# Mutating a minibinder against 2-hydroxychromene-2-carboxylate isomerase

The target was 2-hydroxychromene-2-carboxylate isomerase from Alphaproteobacteria.

Target sequence: MTEETAAIEFYYSIRSSFAYLAARRIAHLAHAHGRPLVHRPIDLQKLIAVNGGVTYDKVHAVRRHNHERNLERWARKLAIPVIVDPVHHVGPRERPSGLVILAQRQGGDADALAHEILAALWRDDRDIDDASVLADCCCRAGVDPALIDRALDPDVQEEMAENGRRALAAGVVGSPTFIVDGEPFFGQDLLPFVEEALKAGTARRRVA

Starting binder sequence: SEYVSDELISKLVALLYANGENPKDVADFMFSLTSADLANILDPDSDDIEEQFERFYRAFQEFLRRRR

Predicted starting complex, target first:
């Protein structure tokens, strides 16, 4: 039972700029510590619906005021290329999220695919709802592009909805959030603390 | 038409809560919708929040009616 919860859960919107900054880093941390990384793409608009007791003006104004500045600062610090205000940042999430879900189901490289899709948006300012853009992402990630045709299937989209419900039950309030041994870490800027948690877990396993 | 931003959705959801709507009903409503559904209900190019909320609220009321 505890072994199946040993995976790091990666909750994120496929359109999130800070998920783009995190995707390669969390994949490297998971690999370095011998932990599976489980991708759980979410629709943030569903989480907003549940968290709607928080007034828009108090939460979003503060986050918005700092967002572009913080994205630029972190991208520079991490040496990750980014377009801070891509034309395509607003759009549907169903197709690109469904594609990641399908790739993961089939044992494909969800880590590479998620990164390529996030980069297509935040590095290259491409339309990640466009099937030809997604096909290129699949090619770069070594994932079968035929999966794109099934990304909007009802069972795939139901898994995305279930990811949202699971996120809420775990106390996830935004993207990206990493769950390590039941503890949520919200934000790419908490990855150093994710690393500390992984090191502590590795030490505990070796003591036995 | 363009798709609906998270910012607009957050504002409209906050207005539903301010209107006294049941949180479970609001969540069920939003989970029933795709991005395309929202783009059809709303006008993403409009700055008129009252018109946008009227559209959103009508869709919400219809959702509740169909569940009965």
């Amino acid at each position: 039972m505890t072994e199946e919860t040993a995976a790091i859960e990666f909750y994120y919107s496929i359109r999130s700029s800070f998920a783009y900054l995190a995707a390669r880093r969390i994949a490297h941390l998971a690999h370095a510590h011998g932990r599976p990384l489980v991708h759980r793409p979410i629709d943030l608009q569903k989480l907003i619906a549940v968290n709607g007791g928080v007034t828009y003006d108090k939460v979003h104004a503060v986050r918005r005021h700092n967002h572009e500045r913080n994205l630029e600062r972190w991208a520079r610090k991490l040496a990750i290329p980014v377009i801070v205000d891509p034309v395509h940042h607003v759009g549907p999430r169903e197709r690109p999220s469904g594609l990641v879900i399908l790739a993961q189901r089939q044992g494909g490289d969800a880590d590479a695919l998620a990164h390529e899709i996030l980069a297509a948006l935040w590095r290259d300012d491409r339309d990640i709802d466009d099937a030809s853009v997604l096909a290129d992402c699949c090619c770069r990630a070594g994932v079968d592009p035929a999966l794109i045709d099934r990304a909007l299937d009802p069972d795939v989209q139901e898994e995305m909805a279930e990811n949202g419900r699971r996120a809420l039950a775990a106390g996830v309030v935004g993207s990206p959030t990493f769950i390590v041994d039941g503890e949520p870490f919200f934000g790419q800027d908490l990855l150093p603390f994710v690393e500390e948690a992984l090191k502590a877990g590795t030490a505990r396993r070796r003591v036995a | 038409s363009e798709y609906v931003s998270d910012e607009l959705i957050s504002k409209l959801v906050a207005l539903l809560y301010a209107n006294g709507e049941n949180p479970k009903d609001v969540a069920d409503f939003m989970f029933s919708l795709t991005s395309a559904d929202l783009a059809n209900i709303l006008d993403p190019d409009s700055d008129d929040i009252e018109e946008q909320f009227e559209r959103f609220y009508r869709a919400f009321q219809e959702f509740l009616r169909r569940r009965r």

All structures and binding effects described here were predicted from computer models of the interface, and none was measured.

## Y17L

Y17L, in the binder's first helix, was predicted to be tolerated, scoring about level with the starting design. Tyr17 had hydrogen-bonded to the backbone of target Ala49 and rested against Gly52, whereas leucine only grazed Ala49 and Val50. The binder shifted, losing contacts near its N-terminus while its Val13 and Met30 gained others, which may have compensated. The starting design remained the current lead.

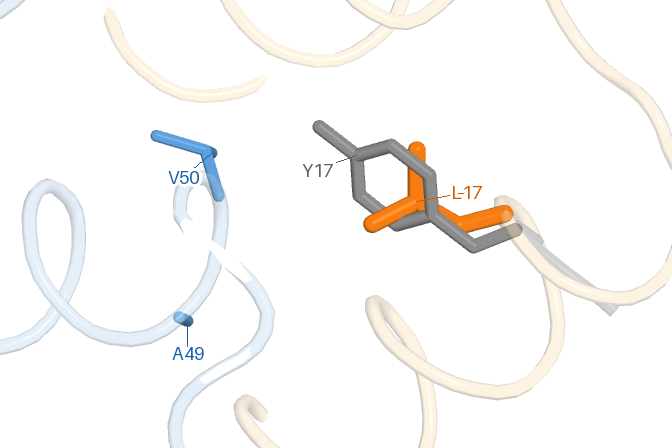
Y17L beside target Ala49 and Val50, with the old binder laid onto the new pose, the old side chain gray, the new one orange and target residues blue. These views use one predicted model apiece and draw its polar contacts as dashes; the text follows the consensus of the predictions, so the two can differ.

## V13I

With V13I, also in the first helix, the modelled interface deteriorated. Binder Val13 had fitted against target Ile48, Ala49 and Gly52, but the isoleucine variant could not be placed reliably. Isoleucine is just one carbon larger, so the helix may have lain too close to this surface to take extra bulk. Valine was kept.

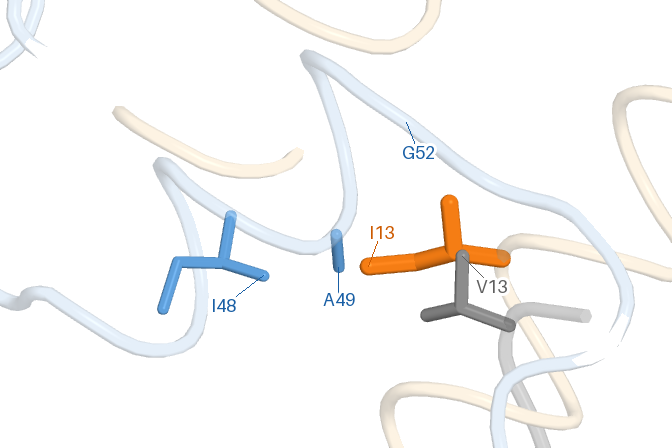
V13I with target Ile48, Ala49 and Gly52.

## V4G + S35A

V4G + S35A scored below the current lead. Val4, in the binder's opening loop, had made a backbone hydrogen bond to target Gln45, and glycine held no lasting contact. Ser35, in the third helix, had touched target Pro92 and hydrogen-bonded to Arg93 and Glu94; alanine, lacking the hydroxyl, merely brushed Glu94. The binder also moved, breaking the salt bridge from its Asp6 to target Arg93. Either mutation could have been responsible, and neither was kept.

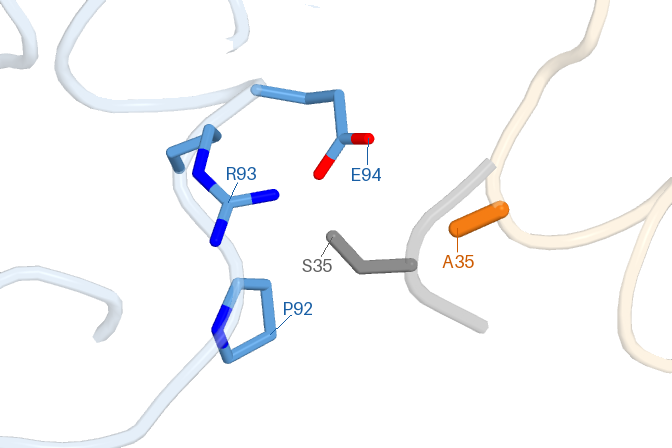
S35A with target Pro92, Arg93 and Glu94.

## P23K

P23K, in the binder's second helix, was predicted to be advantageous. Pro23 had made no consistent contact, but lysine reached target Val50 and Asn51 and hydrogen-bonded to the latter. Its long hydrocarbon stem and polar tip plausibly suited this pairing of a nonpolar residue and an amide.

The pose adjusted as well: binder Tyr17 now bonded to the backbone of target Val50, while Val4, Ser5 and Ser10 of the binder lost contacts. This variant became the current lead.

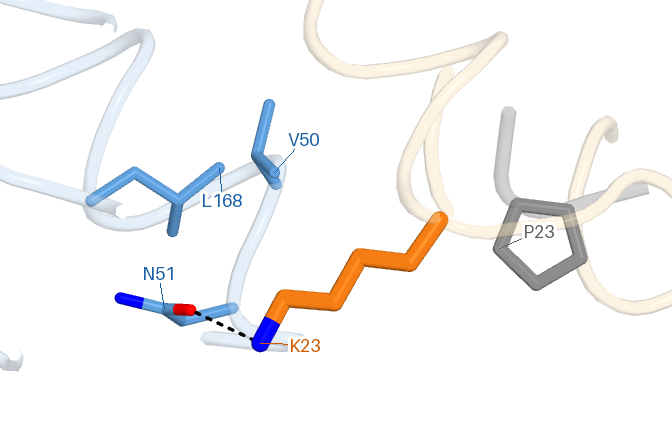
P23K with target Val50, Asn51 and Leu168.

## F31Y

Predicted affinity was lower with F31Y, in the second helix. In the current lead, binder Phe31 lay against target Lys46, Leu47, Gly164 and Arg165, bridging separate helical segments. Tyrosine added contacts with Ala161 and Leu168 and exchanged packing against Leu47 for a hydrogen bond to its backbone. These contacts did not explain the decline, though burying a hydroxyl may have cost more than the bond repaid. Phenylalanine stayed.

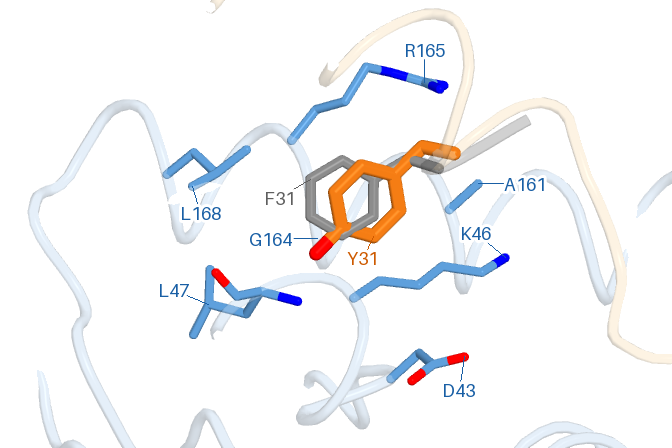
F31Y among target Lys46, Leu47, Ala161, Gly164, Arg165 and Leu168.

## F60H

F60H left the modelled interface essentially unchanged. This position lay in the binder's fourth helix, where neither phenylalanine nor histidine kept up any contact with the target, so a neutral result was unsurprising. The mutation was not carried forward.

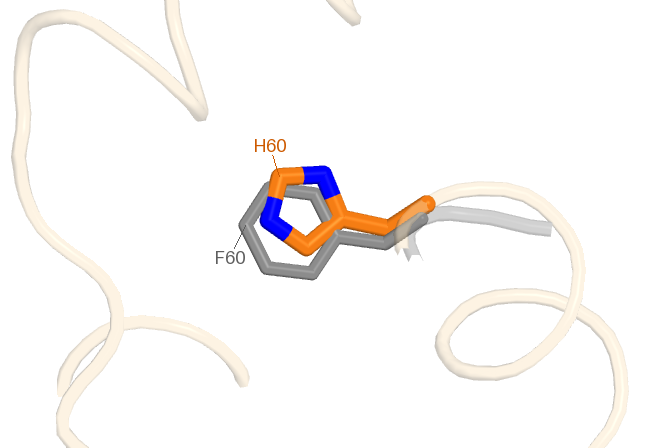
F60H, with no target residue near enough to be drawn.

## M30I

M30I, in the second helix, scored about the same as the current lead. Binder Met30 had made a backbone hydrogen bond to target Lys46 and nestled against Lys46 and Val50. The shorter, branched isoleucine retained only the packing against Lys46, which suggested that another hydrophobic side chain could serve here without reproducing every contact. Methionine remained in place.

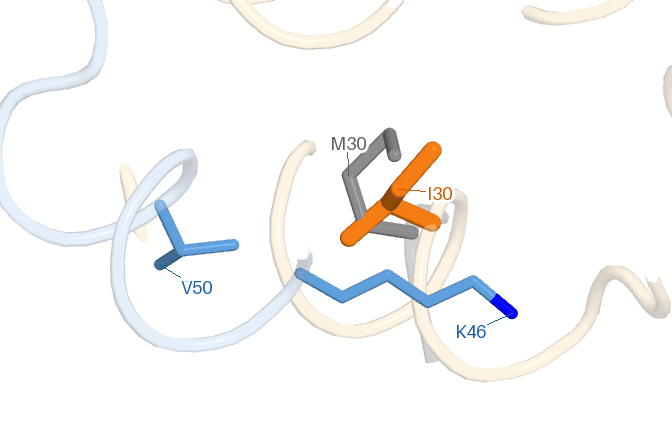
M30I with target Lys46 and Val50.

## F31K + S35R

F31K + S35R was predicted to be severely damaging. The model found no dependable pose, leaving nothing certain in place of binder Phe31's packing or Ser35's hydrogen bonds to target Glu94. Lysine would have put a positive charge near target Lys46 and Arg165, and arginine might have been too large for the serine's site, despite the acidic neighbour. Their effects could not be separated, and both were discarded.

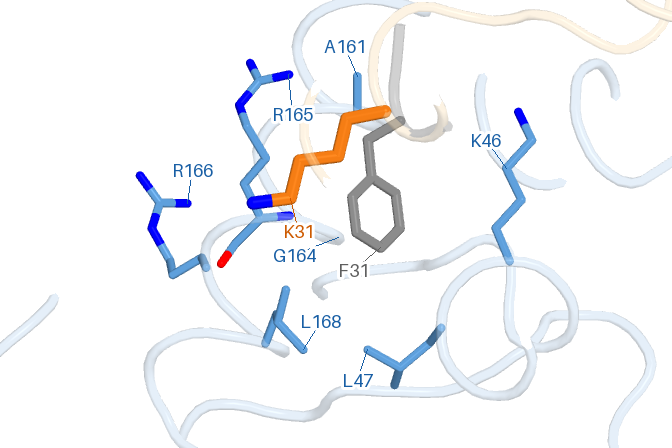
F31K laid onto the earlier design's pose, with target Lys46, Leu47, Ala161, Gly164, Arg165 and Leu168.

## S32P + R68Q

The modelled interface improved with S32P + R68Q. Ser32, in the loop after the binder's second helix, had no stable target contact, whereas proline settled against target Ala161. Neighbouring Phe31 gained a backbone hydrogen bond to target Lys46, although binder Lys23 and Ala27 drew away from Val50. Position 68, at the C-terminus, had no lasting contact as either residue.

Proline restricts backbone motion and may have steadied the loop, but the gain could only be assigned to the pair. Both mutations entered the current lead.

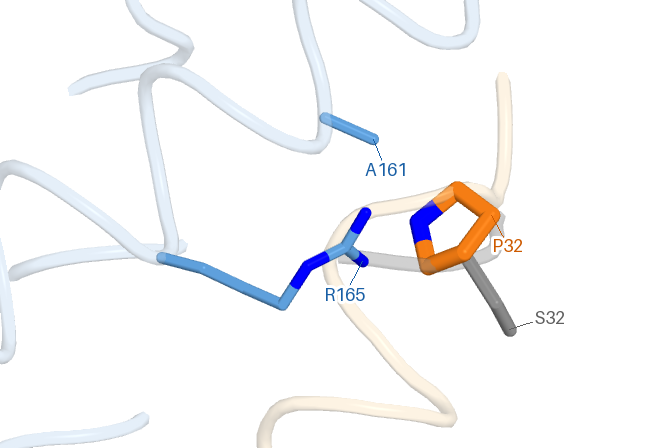
S32P with target Ala161 and Arg165.

## F31Y

On the lead containing Pro32, F31Y scored far below its parent. Both aromatic residues made a backbone hydrogen bond to target Lys46 and touched Lys46, Leu47, Val50, Ala161, Gly164 and Arg165, so the contacts offered no explanation. Together with the earlier tyrosine variant, the result suggested that this enclosed site accommodated a hydroxyl poorly. The lead kept Phe31.

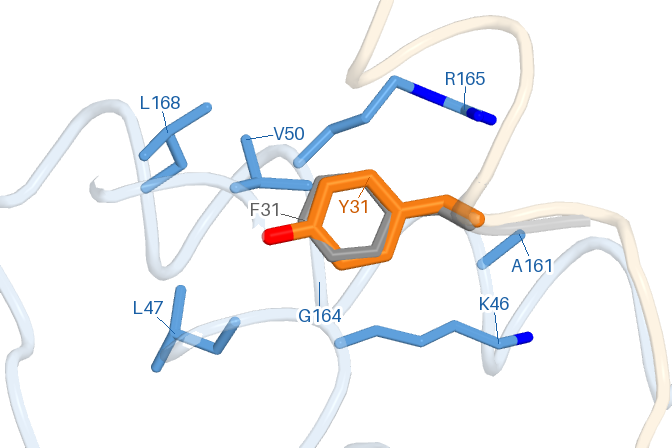
F31Y with target Lys46, Leu47, Val50, Ala161, Gly164, Arg165 and Leu168.

## F31R

Predicted affinity was much lower with F31R. The extensive packing of binder Phe31 gave way to a complex that could not be modelled with confidence. Arginine would have brought a positive charge into a site that offered nonpolar surface and was flanked by target Lys46 and Arg165. A preference for a nonpolar ring fitted all the substitutions tried here, and this one was dropped.

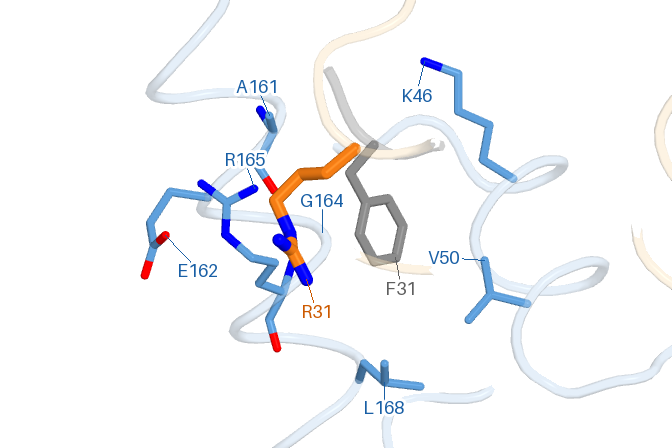
F31R laid onto the earlier design's pose, with target Lys46, Val50, Ala161, Gly164, Arg165 and Leu168.

## L33E

L33E, in the loop between the binder's second and third helices, made the modelled interface deteriorate sharply. Leu33 had hydrogen-bonded through its backbone to target Lys46; glutamate only skimmed Glu158 and Arg165. The binder shifted, and its Phe31 and Ser35 lost their backbone bonds to target Lys46 and Glu94, respectively. Leucine may therefore have supported the loop's shape, or the new charge may have sat badly near Glu158. Leu33 was retained.

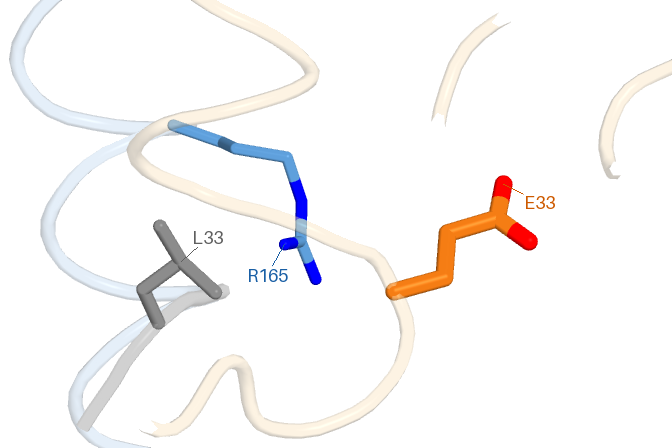
L33E beside target Arg165, with the old binder laid onto the new pose.

## M30K

M30K was predicted to be highly damaging. Binder Met30 had lain against target Lys46 and Val50, but with lysine no reliable arrangement emerged. The two side chains are similar in length, and isoleucine had been tolerated, so the likelier problem was a positive charge in a hydrophobic position beside target Lys46. The current lead stood.

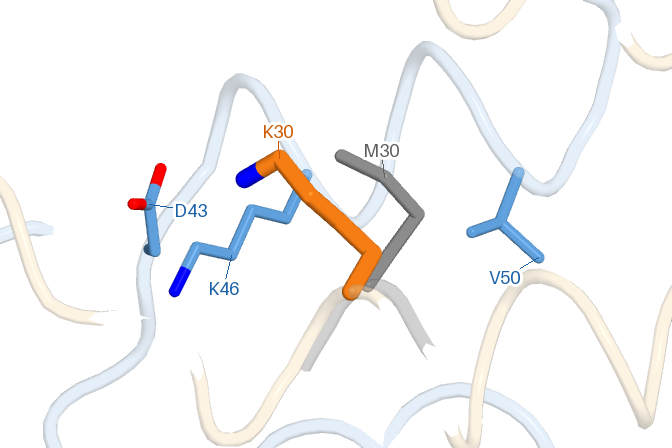
M30K with target Asp43, Lys46 and Val50.

## S35P

The S35P variant scored below the current lead. Binder Ser35 had hydrogen-bonded to target Glu94 through both backbone and side chain, while proline simply leaned against it. Proline has neither a backbone NH nor a hydroxyl to offer a carboxylate, which probably accounted for the decline. Serine was kept.

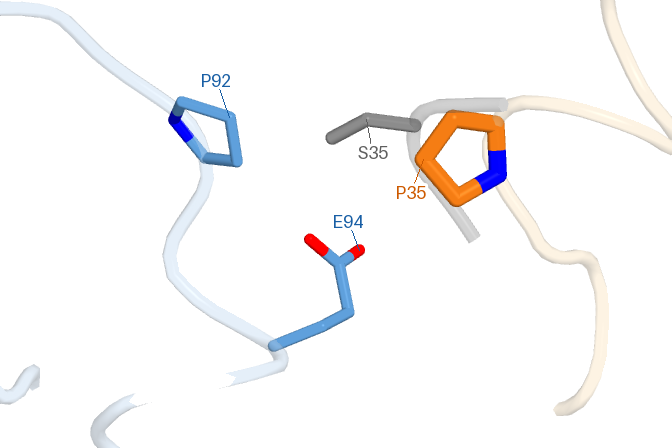
S35P with target Pro92 and Glu94.

## P32R

With P32R, predicted affinity was lower. Arginine hardly reached target Ala161, against which the loop proline had packed. Binder Phe31 lost its backbone bond to target Lys46, while Lys23 and Ala27 returned to Val50, reversing the changes seen when proline arrived. Since Gln68 was still present, this supported a role for Pro32, although arginine's charge near target Arg165 could also have hurt. Proline stayed.

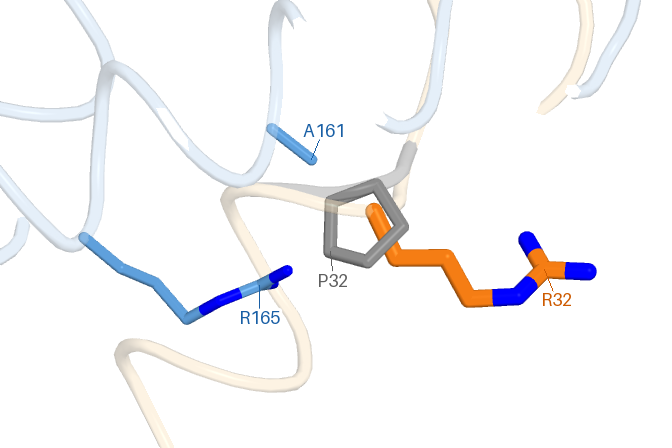
P32R with target Ala161 and Arg165.

## V26R

The modelled interface deteriorated greatly with V26R, in the second helix. Binder Val26 had only lightly touched target Val50, yet the arginine variant had no trustworthy pose. So faint a contact could hardly explain the loss. A long, charged side chain may have crowded the interface or disturbed the binder's own packing, and the mutation was not kept.

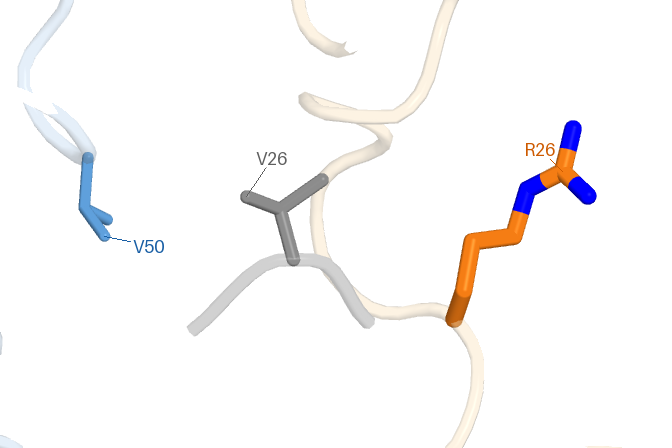
V26R laid onto the earlier design's pose, beside target Val50.

## M30I

Made on the lead carrying Pro32 and Gln68, M30I was predicted to be advantageous. Isoleucine again gave up methionine's contact with target Val50, but this time preserved both the packing and the backbone bond to Lys46. Binder Lys23 and Ala27 closed onto Val50, while Lys23 lost its hydrogen bond to target Asn51 and Phe31 its backbone bond to Lys46.

The more compact side chain may have let the second helix seat better beside the proline-containing loop. A mutation that had been neutral in one background thus helped in another, and this variant became the current lead.

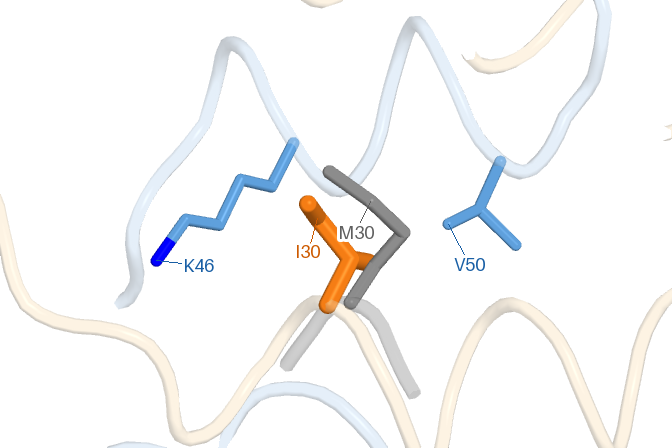
M30I beside target Lys46 and Val50.

## Y17F + K23P

Y17F + K23P scored below the current lead. In the binder's first helix, phenylalanine kept Tyr17's packing against target Val50 but lacked the hydroxyl that had bonded to its backbone. In the second, proline scarcely touched Val50, whereas Lys23 had rested on both Val50 and Leu168. The earlier results with Y17L and P23K made the loss of lysine the likelier cause, but this variant did not separate the two. Neither was kept.

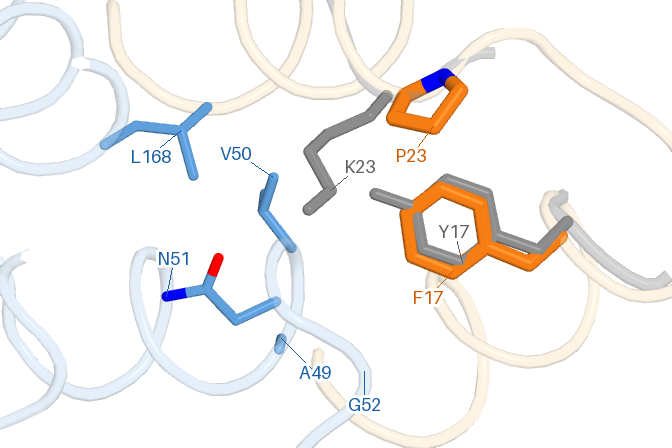
Y17F + K23P with target Ala49, Val50, Asn51, Gly52 and Leu168.

## What the predictions favored

The best design overall carried P23K + M30I + S32P + R68Q. It scored far above the starting design, and its interface was predicted with confidence.

Final binder sequence: SEYVSDELISKLVALLYANGENKKDVADFIFPLTSADLANILDPDSDDIEEQFERFYRAFQEFLRRRQ

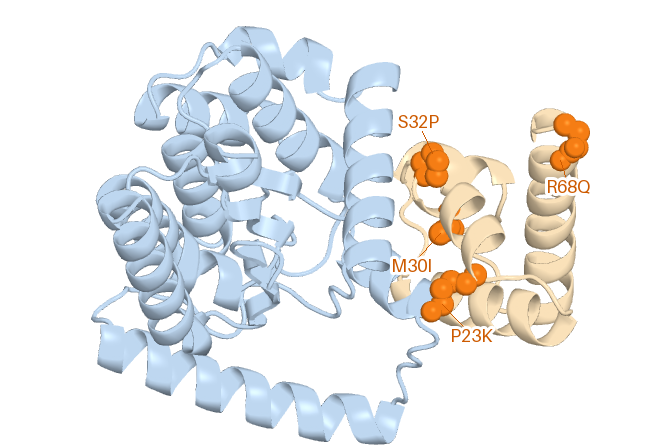
The whole final complex, with the target pale blue, the binder pale orange and side chains that differ from the start as orange spheres.

The predictions favored a binder that covered target Lys46 to Val50 and the neighbouring helix from Ala161 to Leu168 with closely fitting, mostly nonpolar groups. Binder Phe31 bridged these surfaces, and neither tyrosine nor arginine could replace it. Around it, the models preferred a hydrophobic residue at 30, with isoleucine best in the later background, proline at 32 against target Ala161, and leucine at 33, whose backbone bonded to Lys46. Compact valines were preferred to the larger residues tried at 13 and 26, while the long lysine at 23 reached target Val50 and Leu168.

On the polar side, the predictions favored serine at binder position 35, able to hydrogen-bond to target Glu94. Binder Asp6 paired with target Arg93 and Tyr3 lay along Val90 to Pro92, though neither was mutated. Tyr17 bonded to the target backbone but tolerated leucine in the starting design, and positions 60 and 68 lay outside the interface.

The changes to avoid, according to these models, were charged side chains at binder positions 26 and 30 to 33, a hydroxyl on the ring at 31, extra bulk at 13, and the loss of hydrogen-bond donors at 35.